Interviewer: A phenylalanine sits on a strand beside a helical patch of this antibiotic biosynthesis monooxygenase, from Propionibacteriales, and a nanobody meets it there. Both chains are numbered sequentially, without antibody numbering.

The target is: MEGHGIVLFVSFTARPGRAQDLQEELLALSEASLREPGCHAYLVHADLEDESRVWLYEHWASEEALHEHDQTAHVAAFVAKLPKLTEAGFDRWETALVRPD

The starting nanobody is: EVQLQASGGGFVQPGGSLRLSCAASGYTSSIYLMGWFRQAPGKEREFVSAITSGIRPATYYADSVKGRFTISRDNSKNTVYLQMNSLRAEDTATYYCAPLGRRYSGSSTERKDYWGQGTQVTVSS

Predicted structure:
Amino acid sequence: MEGHGIVLFVSFTARPGRAQDLQEELLALSEASLREPGCHAYLVHADLEDESRVWLYEHWASEEALHEHDQTAHVAAFVAKLPKLTEAGFDRWETALVRPD
Amino acid sequence: EVQLQASGGGFVQPGGSLRLSCAASGYTSSIYLMGWFRQAPGKEREFVSAITSGIRPATYYADSVKGRFTISRDNSKNTVYLQMNSLRAEDTATYYCAPLGRRYSGSSTERKDYWGQGTQVTVSS
Repeated sequence: MEGHGIVLFVSFTARPGRAQDLQEELLALSEASLREPGCHAYLVHADLEDESRVWLYEHWASEEALHEHDQTAHVAAFVAKLPKLTEAGFDRWETALVRPD
Repeated sequence: EVQLQASGGGFVQPGGSLRLSCAASGYTSSIYLMGWFRQAPGKEREFVSAITSGIRPATYYADSVKGRFTISRDNSKNTVYLQMNSLRAEDTATYYCAPLGRRYSGSSTERKDYWGQGTQVTVSS
């Protein structure tokens, strides 16, 4: 259970000229998300080769924590802005940490 | 590849109701967040509503449709619905469904016609 939370790798492709706006919105989303009890990490990364690409790393304590995150007002606000910020929403990889030992 | 087919549009009087359907074919489970969008002539395509996958889905709505529209899904039919009540002239548009969040499956990242032809909703007064 501990250490078995859910890790998300998320990729966004910003619309032309919207990469900074997307990063700003994701940073605002990160700030709010980090205050959720089940959020262990919420990190926004700029791609070093493609300025339109922004990566998001998320670590949630459990499936229920992630489900509760989906219900929040800050996620709802971000989802409503997605079509204006991105070419096709997002792609998401759902993973679990493989621990050494 | 995923094929999305929006249907259920039509002509309706102000205050009337319509139910739109978005049926998915050619995919098995990769869409995490499905959205409804609309575009009126001469305007940009705008967000209407979205729903997550799973048995306890989260739902999202544009401010302009909150309280009038309800998004839902039938997982057994791979179909997402948009129930539109209390329709107004400003709801007149072509309505489209498209994925907003996908589990990556190794398939193309191309932006091929996710939007399809859409379905026309005309609220006449």

How does it sit?

Designer: Its CDR3 backbone pairs with the target strand at that phenylalanine, F90, while CDR1, CDR2 and the framework cover the helical patch. All structures here are computed, and every verdict on binding comes from a predicted rating of the interface, not a measurement. Each variant is compared with the baseline, the best design so far.

Interviewer: Take P57L in CDR2, with L100E and G101L in CDR3. Binder L100 hydrogen-bonds to target F90, backbone to backbone, while P57 and G101 graze target Q71 and F90. Which way would binding move?

Designer: Sharply downward, most likely. No reliable pose emerges. A charge beside F90 could be costly, but the substitutions can't be judged separately.

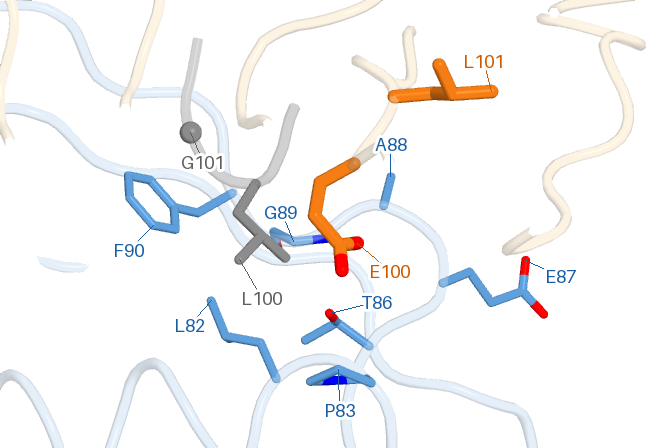
L100E and G101L near target L82, P83 and F90, with old side chains gray, new ones orange and target residues blue. Only one of the repeated predictions is pictured each time, with dashes for its possible hydrogen bonds; the text counts only contacts that most of the models share.

Interviewer: Binder L33, in CDR1, rests against target V79 and F90. Is binding diminished with L33W?

Designer: Yes, greatly, in the prediction. Tryptophan also reaches target V75, but binder Y32 leaves F90 and Y104 loses its backbone bond to target R92. The large ring probably crowds the fit.

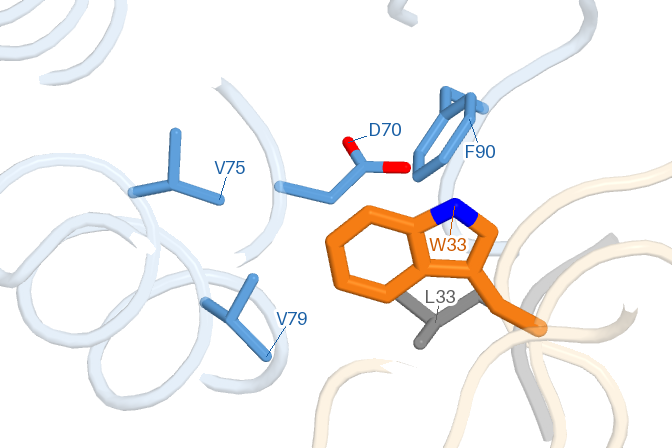
L33W with target V75, V79 and F90.

Interviewer: Do G101R and R111G improve recognition? In CDR3, G101 brushes target F90 and R111 forms a salt bridge with target E87.

Designer: No, predicted recognition is far worse. The model can't place this variant confidently, so contacts offer no explanation.

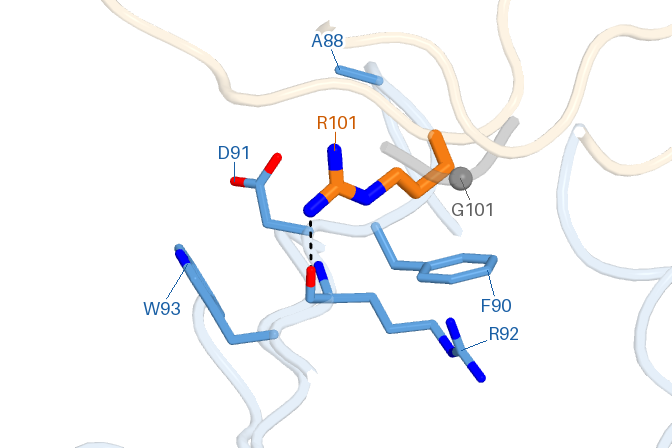
G101R with target F90, D91 and R92.

Interviewer: Suppose the baseline acquires A50V, P57S and Y104L. The CDR2 pair lightly touch target V79 and Q71; Y104 lies against target D91 and W93 and bonds to R92's backbone. Where does binding go?

Designer: Steeply down, by prediction, with no dependable pose. Losing an aromatic ring beside W93 might matter, though nothing isolates it.

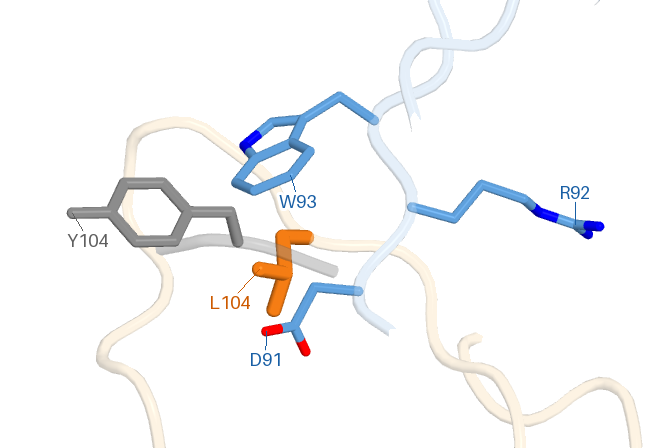
Y104L with target D91, R92 and W93.

Interviewer: L33A and L100P replace the leucines at target V79 and F90. Is binding diminished?

Designer: Yes, the prediction is far weaker and the pose uncertain. Alanine offers less hydrophobic surface, and proline lacks the backbone NH used in strand pairing. Either could contribute.

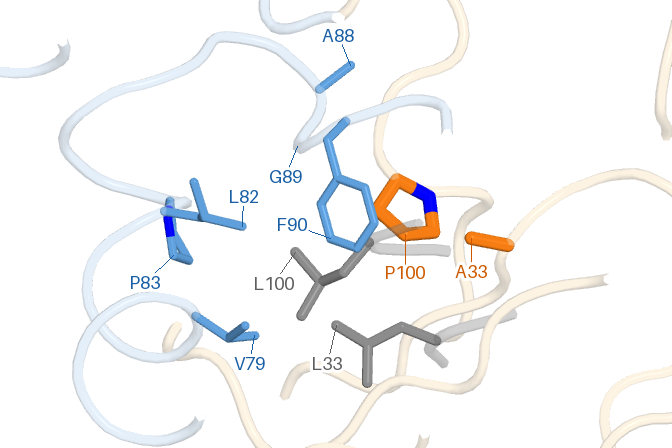
L100P and L33A with target V79, L82 and F90.

Interviewer: Do R102F, R103D and R111Y improve recognition? In CDR3, R102 pairs with the backbone of target F90 and R92, R103 skims target R92 and E94, and R111 bridges to E87.

Designer: No, modelled recognition worsens. The pose shifts, binder F102 and Y111 keep no stable contact, and D103 only grazes target R15. Losing the strand pairing at 102 plausibly contributes.

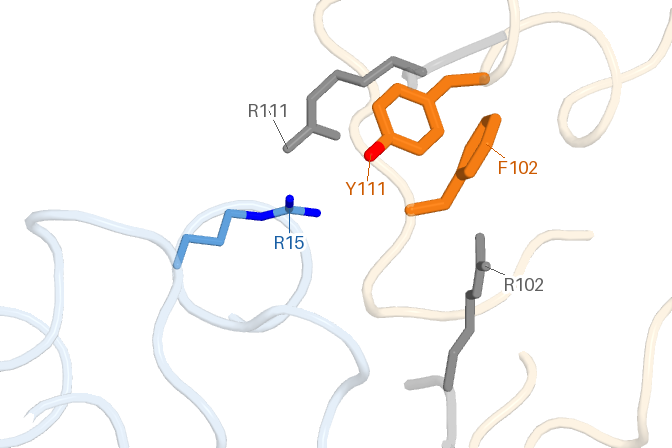
R102F and R111Y with target R15, the old binder laid onto the new pose.

Interviewer: Consider R56I with R111L. Binder R56, in CDR2, forms a salt bridge with target E64, and leans on and hydrogen-bonds to H67; R111 has its bridge to E87. Which direction?

Designer: Probably nowhere; predicted binding stays about level. Binder I56 just brushes target H67 and Q71, and L111 has no lasting contact. Those salt bridges appear dispensable, perhaps because water competes for the charges. The baseline stays.

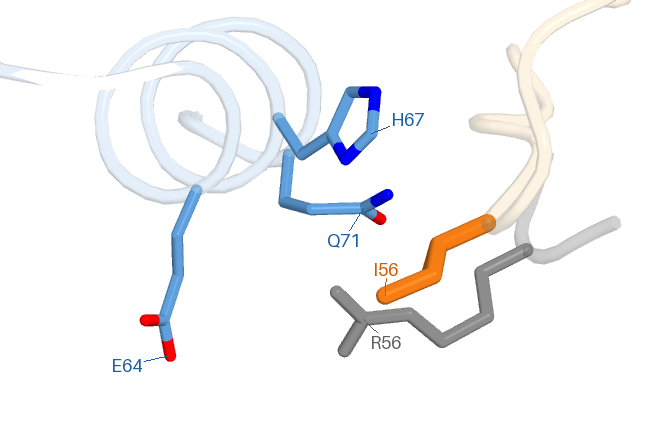
R56I with target E64, H67 and Q71.

Interviewer: Binder Y32, in CDR1, hydrogen-bonds to target D70 and lies on F90 and R92. Is binding diminished by Y32H, with R56N replacing the arginine at target E64 and H67?

Designer: Yes, it's predicted to weaken. Histidine keeps the packing but bonds to R92 instead of D70, and asparagine retains only the backbone bond to H67. The lost D70 bond may matter, but the pair is confounded.

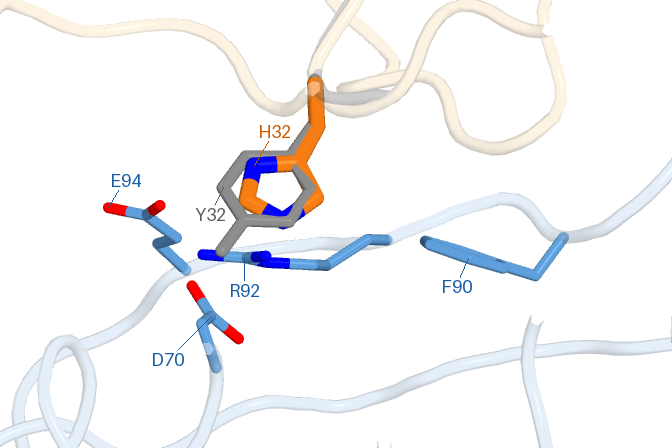
Y32H with target D70, F90 and R92.

Interviewer: What about R56K, L100M and Y104F, at the residues meeting target E64 and H67, F90's backbone, and D91 through W93? Better recognition?

Designer: Yes, predicted recognition improves, and this becomes the baseline. Binder M100 keeps the backbone bond and adds packing on target V79, L82 and P83. F104 preserves the tyrosine's contacts, while K56 hardly engages. Flexible methionine settling onto a hydrophobic patch is the likeliest reason, though it isn't tested alone.

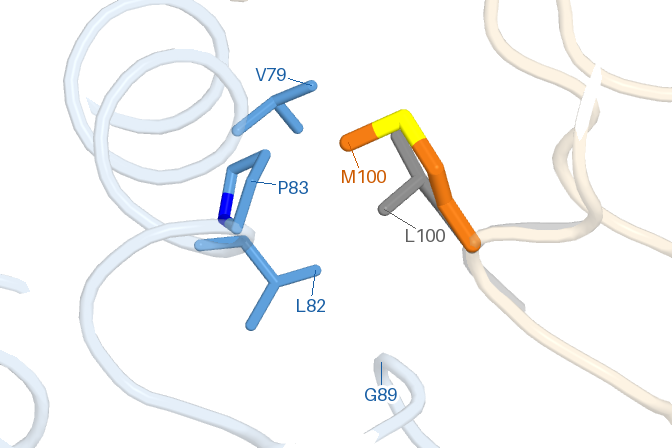
L100M with target V79, L82 and P83.

Interviewer: Now Y32Q and D113K. Binder Y32 currently bonds to target D70 and R92 and packs on F90 and R92; D113, in CDR3, sits near the like-charged target E87. Where would binding move?

Designer: It's expected to stay roughly flat. Glutamine bonds to target R92 and E94, and lysine rests on E87 and A88. Relieved repulsion may offset the lost ring. Neither is kept.

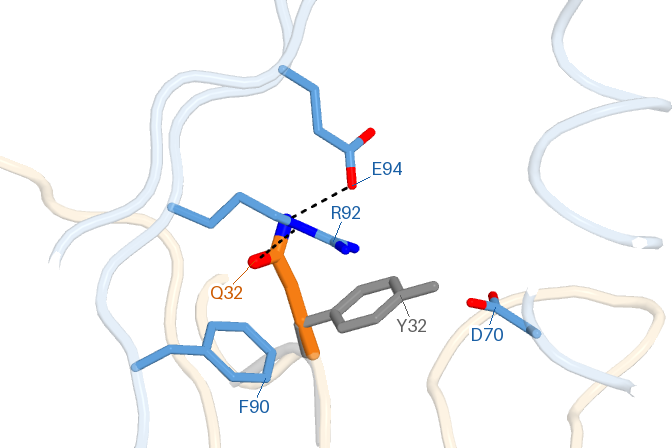
Y32Q with target D70, R92 and E94.

Interviewer: Binder R102 pairs with the backbone of target F90 and R92. Is binding diminished by R102G?

Designer: No, the model has it enhanced, so glycine is carried forward. The pairing survives, and binder R103 now lies on target W93, although F104 loses W93 and its R92 bond, and Y32 leaves F90. The position seems to need only its backbone, and glycine may let the loop settle.

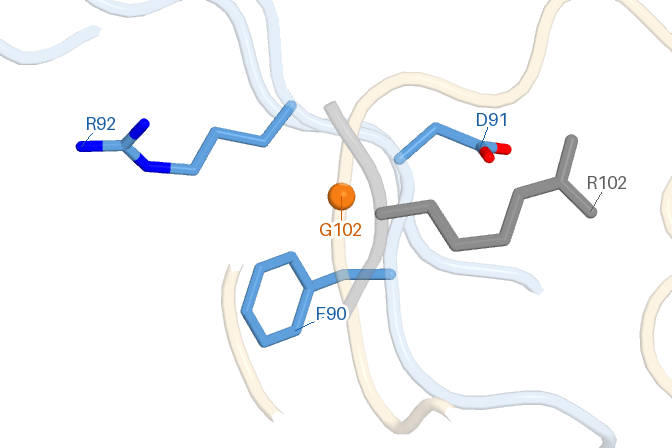
R102G with target F90, D91 and R92.

Interviewer: Do T52R, P57F and G102R improve recognition? In CDR2, T52 and P57 graze target D70 and Q71; G102 pairs with the strand.

Designer: No, computed recognition falls heavily. Binder R52 gains a salt bridge to D70 but approaches the positive target R92, and F57 makes little contact. The pairing holds, but R103 leaves target W93. Undoing the helpful glycine probably explains part of it.

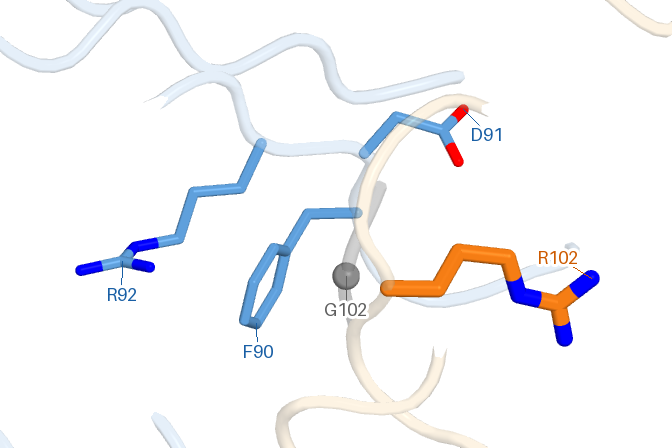
G102R with target F90, D91 and R92.

Interviewer: Next are L33V, T52N and R103P, whose original residues cover target V79 and F90, brush D70, and lie on W93, respectively. Which direction?

Designer: Far downward, most likely. Asparagine bonds to D70, but valine and proline make only glancing contact, and binder G102 loses its bond to F90. Thinner packing and disturbed pairing could both contribute.

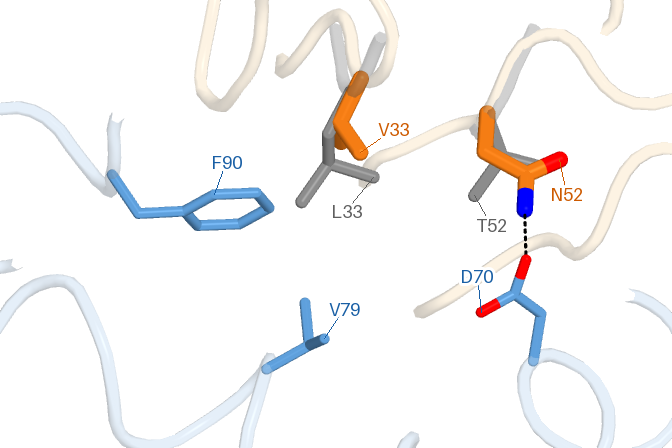
L33V and T52N with target D70, V79 and F90.

Interviewer: Is binding diminished by G102F alone, at the glycine paired with target F90 and R92?

Designer: Yes, as modelled. The backbone bonds remain, but binder R103 leaves target W93 and sits near the like-charged R92. With arginine also trailing glycine, bulk here seems to hinder the loop's arrangement.

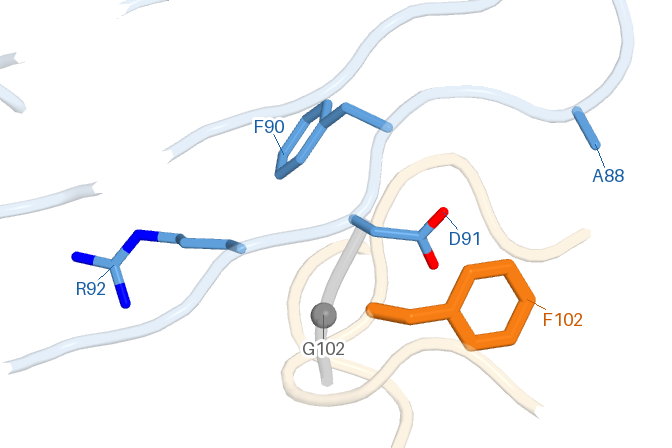
G102F with target F90, D91 and R92.

Interviewer: Does R103Y, replacing the arginine on target W93, improve recognition?

Designer: No, it's predicted to worsen. Tyrosine bonds to the backbone of target A88, while binder M100 and G102 lose backbone bonds to F90 and R92, respectively. The new contact apparently comes at the expense of strand pairing.

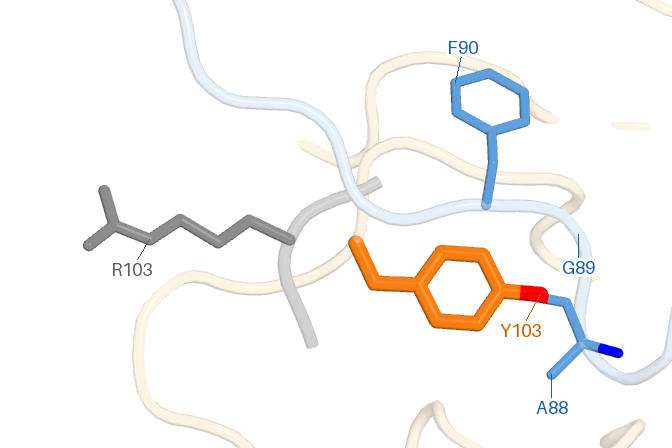
R103Y with target A88, G89 and F90, the old binder laid onto the new pose.

Interviewer: Suppose CDR2 acquires A50Y and T59Y. A50 only skims target V79, and T59 has no consistent contact. Which way does binding go?

Designer: Upward in the prediction, giving a new baseline. Binder Y50 lies on target D70, A76 and V79 and bonds to D70's backbone; Y59 makes a backbone bond to target Q71. The pose shifts: framework Y60 gives up its D70 bond, and framework E44 gains a salt bridge with target K84. Fuller coverage of the helix probably helps, though neither tyrosine can be credited alone.

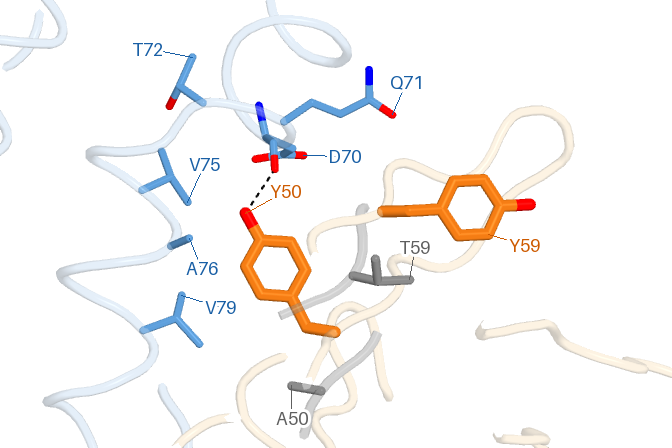
A50Y and T59Y with target D70, Q71, A76 and V79.

Interviewer: Binder G101 lightly touches target G89 and F90. Is binding diminished by G101V?

Designer: Yes, it's expected to drop. Valine packs on target F90 and R92, and binder Y114 trades its bond to target A88's backbone for bonds to L82 and G89. The contacts don't explain the loss. Every variant replacing this glycine fares worse, so its flexibility may matter.

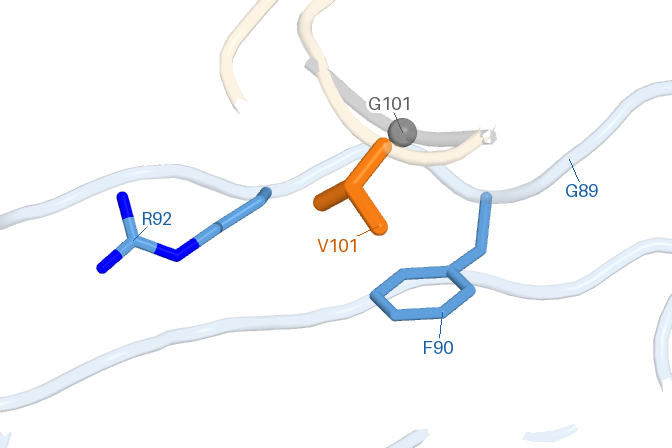
G101V with target G89, F90 and R92.

Interviewer: Does R103F, again at the arginine lying on target W93, improve recognition?

Designer: No, predicted recognition is essentially unchanged, and arginine stays. Phenylalanine merely brushes target R92 and E94, so that W93 contact looks optional. Tyrosine's penalty may involve its hydroxyl, though the baseline differed then.

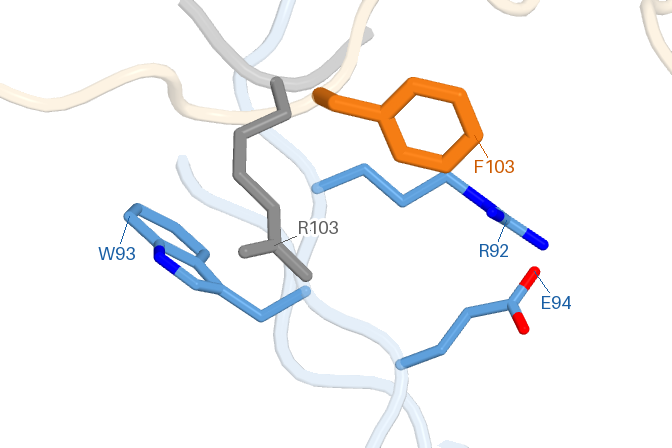
R103F with target R92, W93 and E94.

Interviewer: Which design comes out best overall?

Designer: The one carrying A50Y, R56K, T59Y, L100M, R102G and Y104F. It has a confidently modelled interface and is predicted to bind far better than the start.

Its sequence is: EVQLQASGGGFVQPGGSLRLSCAASGYTSSIYLMGWFRQAPGKEREFVSYITSGIKPAYYYADSVKGRFTISRDNSKNTVYLQMNSLRAEDTATYYCAPMGGRFSGSSTERKDYWGQGTQVTVSS

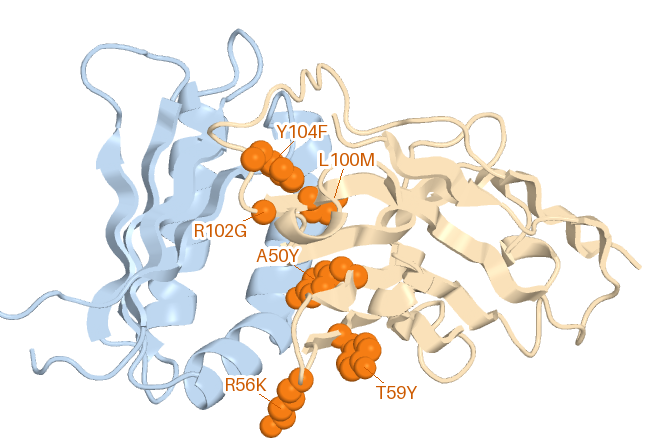
The final complex, target pale blue and binder pale orange, with side chains that differ from the start as orange spheres.

Interviewer: What does this target want from a binder?

Designer: The predictions favor backbone pairing with target F90 and R92 through binder 100 and 102, with glycines at 101 and 102. They favor medium hydrophobic side chains beside the strand: leucine at 33 against target V79 and F90, and methionine at 100 against V79, L82 and P83. Along the helix, they favor the tyrosine pair at binder 50 and 59, meeting target D70, Q71 and A76. Aromatic rings at binder 32 and 104 fit beside the strand, though neither is shown to be essential.

Salt bridges to target E64 and E87 seem optional. The predictions argue against tryptophan at binder 33, bulk at 101 or 102, and tyrosine at 103. Variants that shrink 33 or put proline into the pairing stretch also fare poorly, though only in combinations.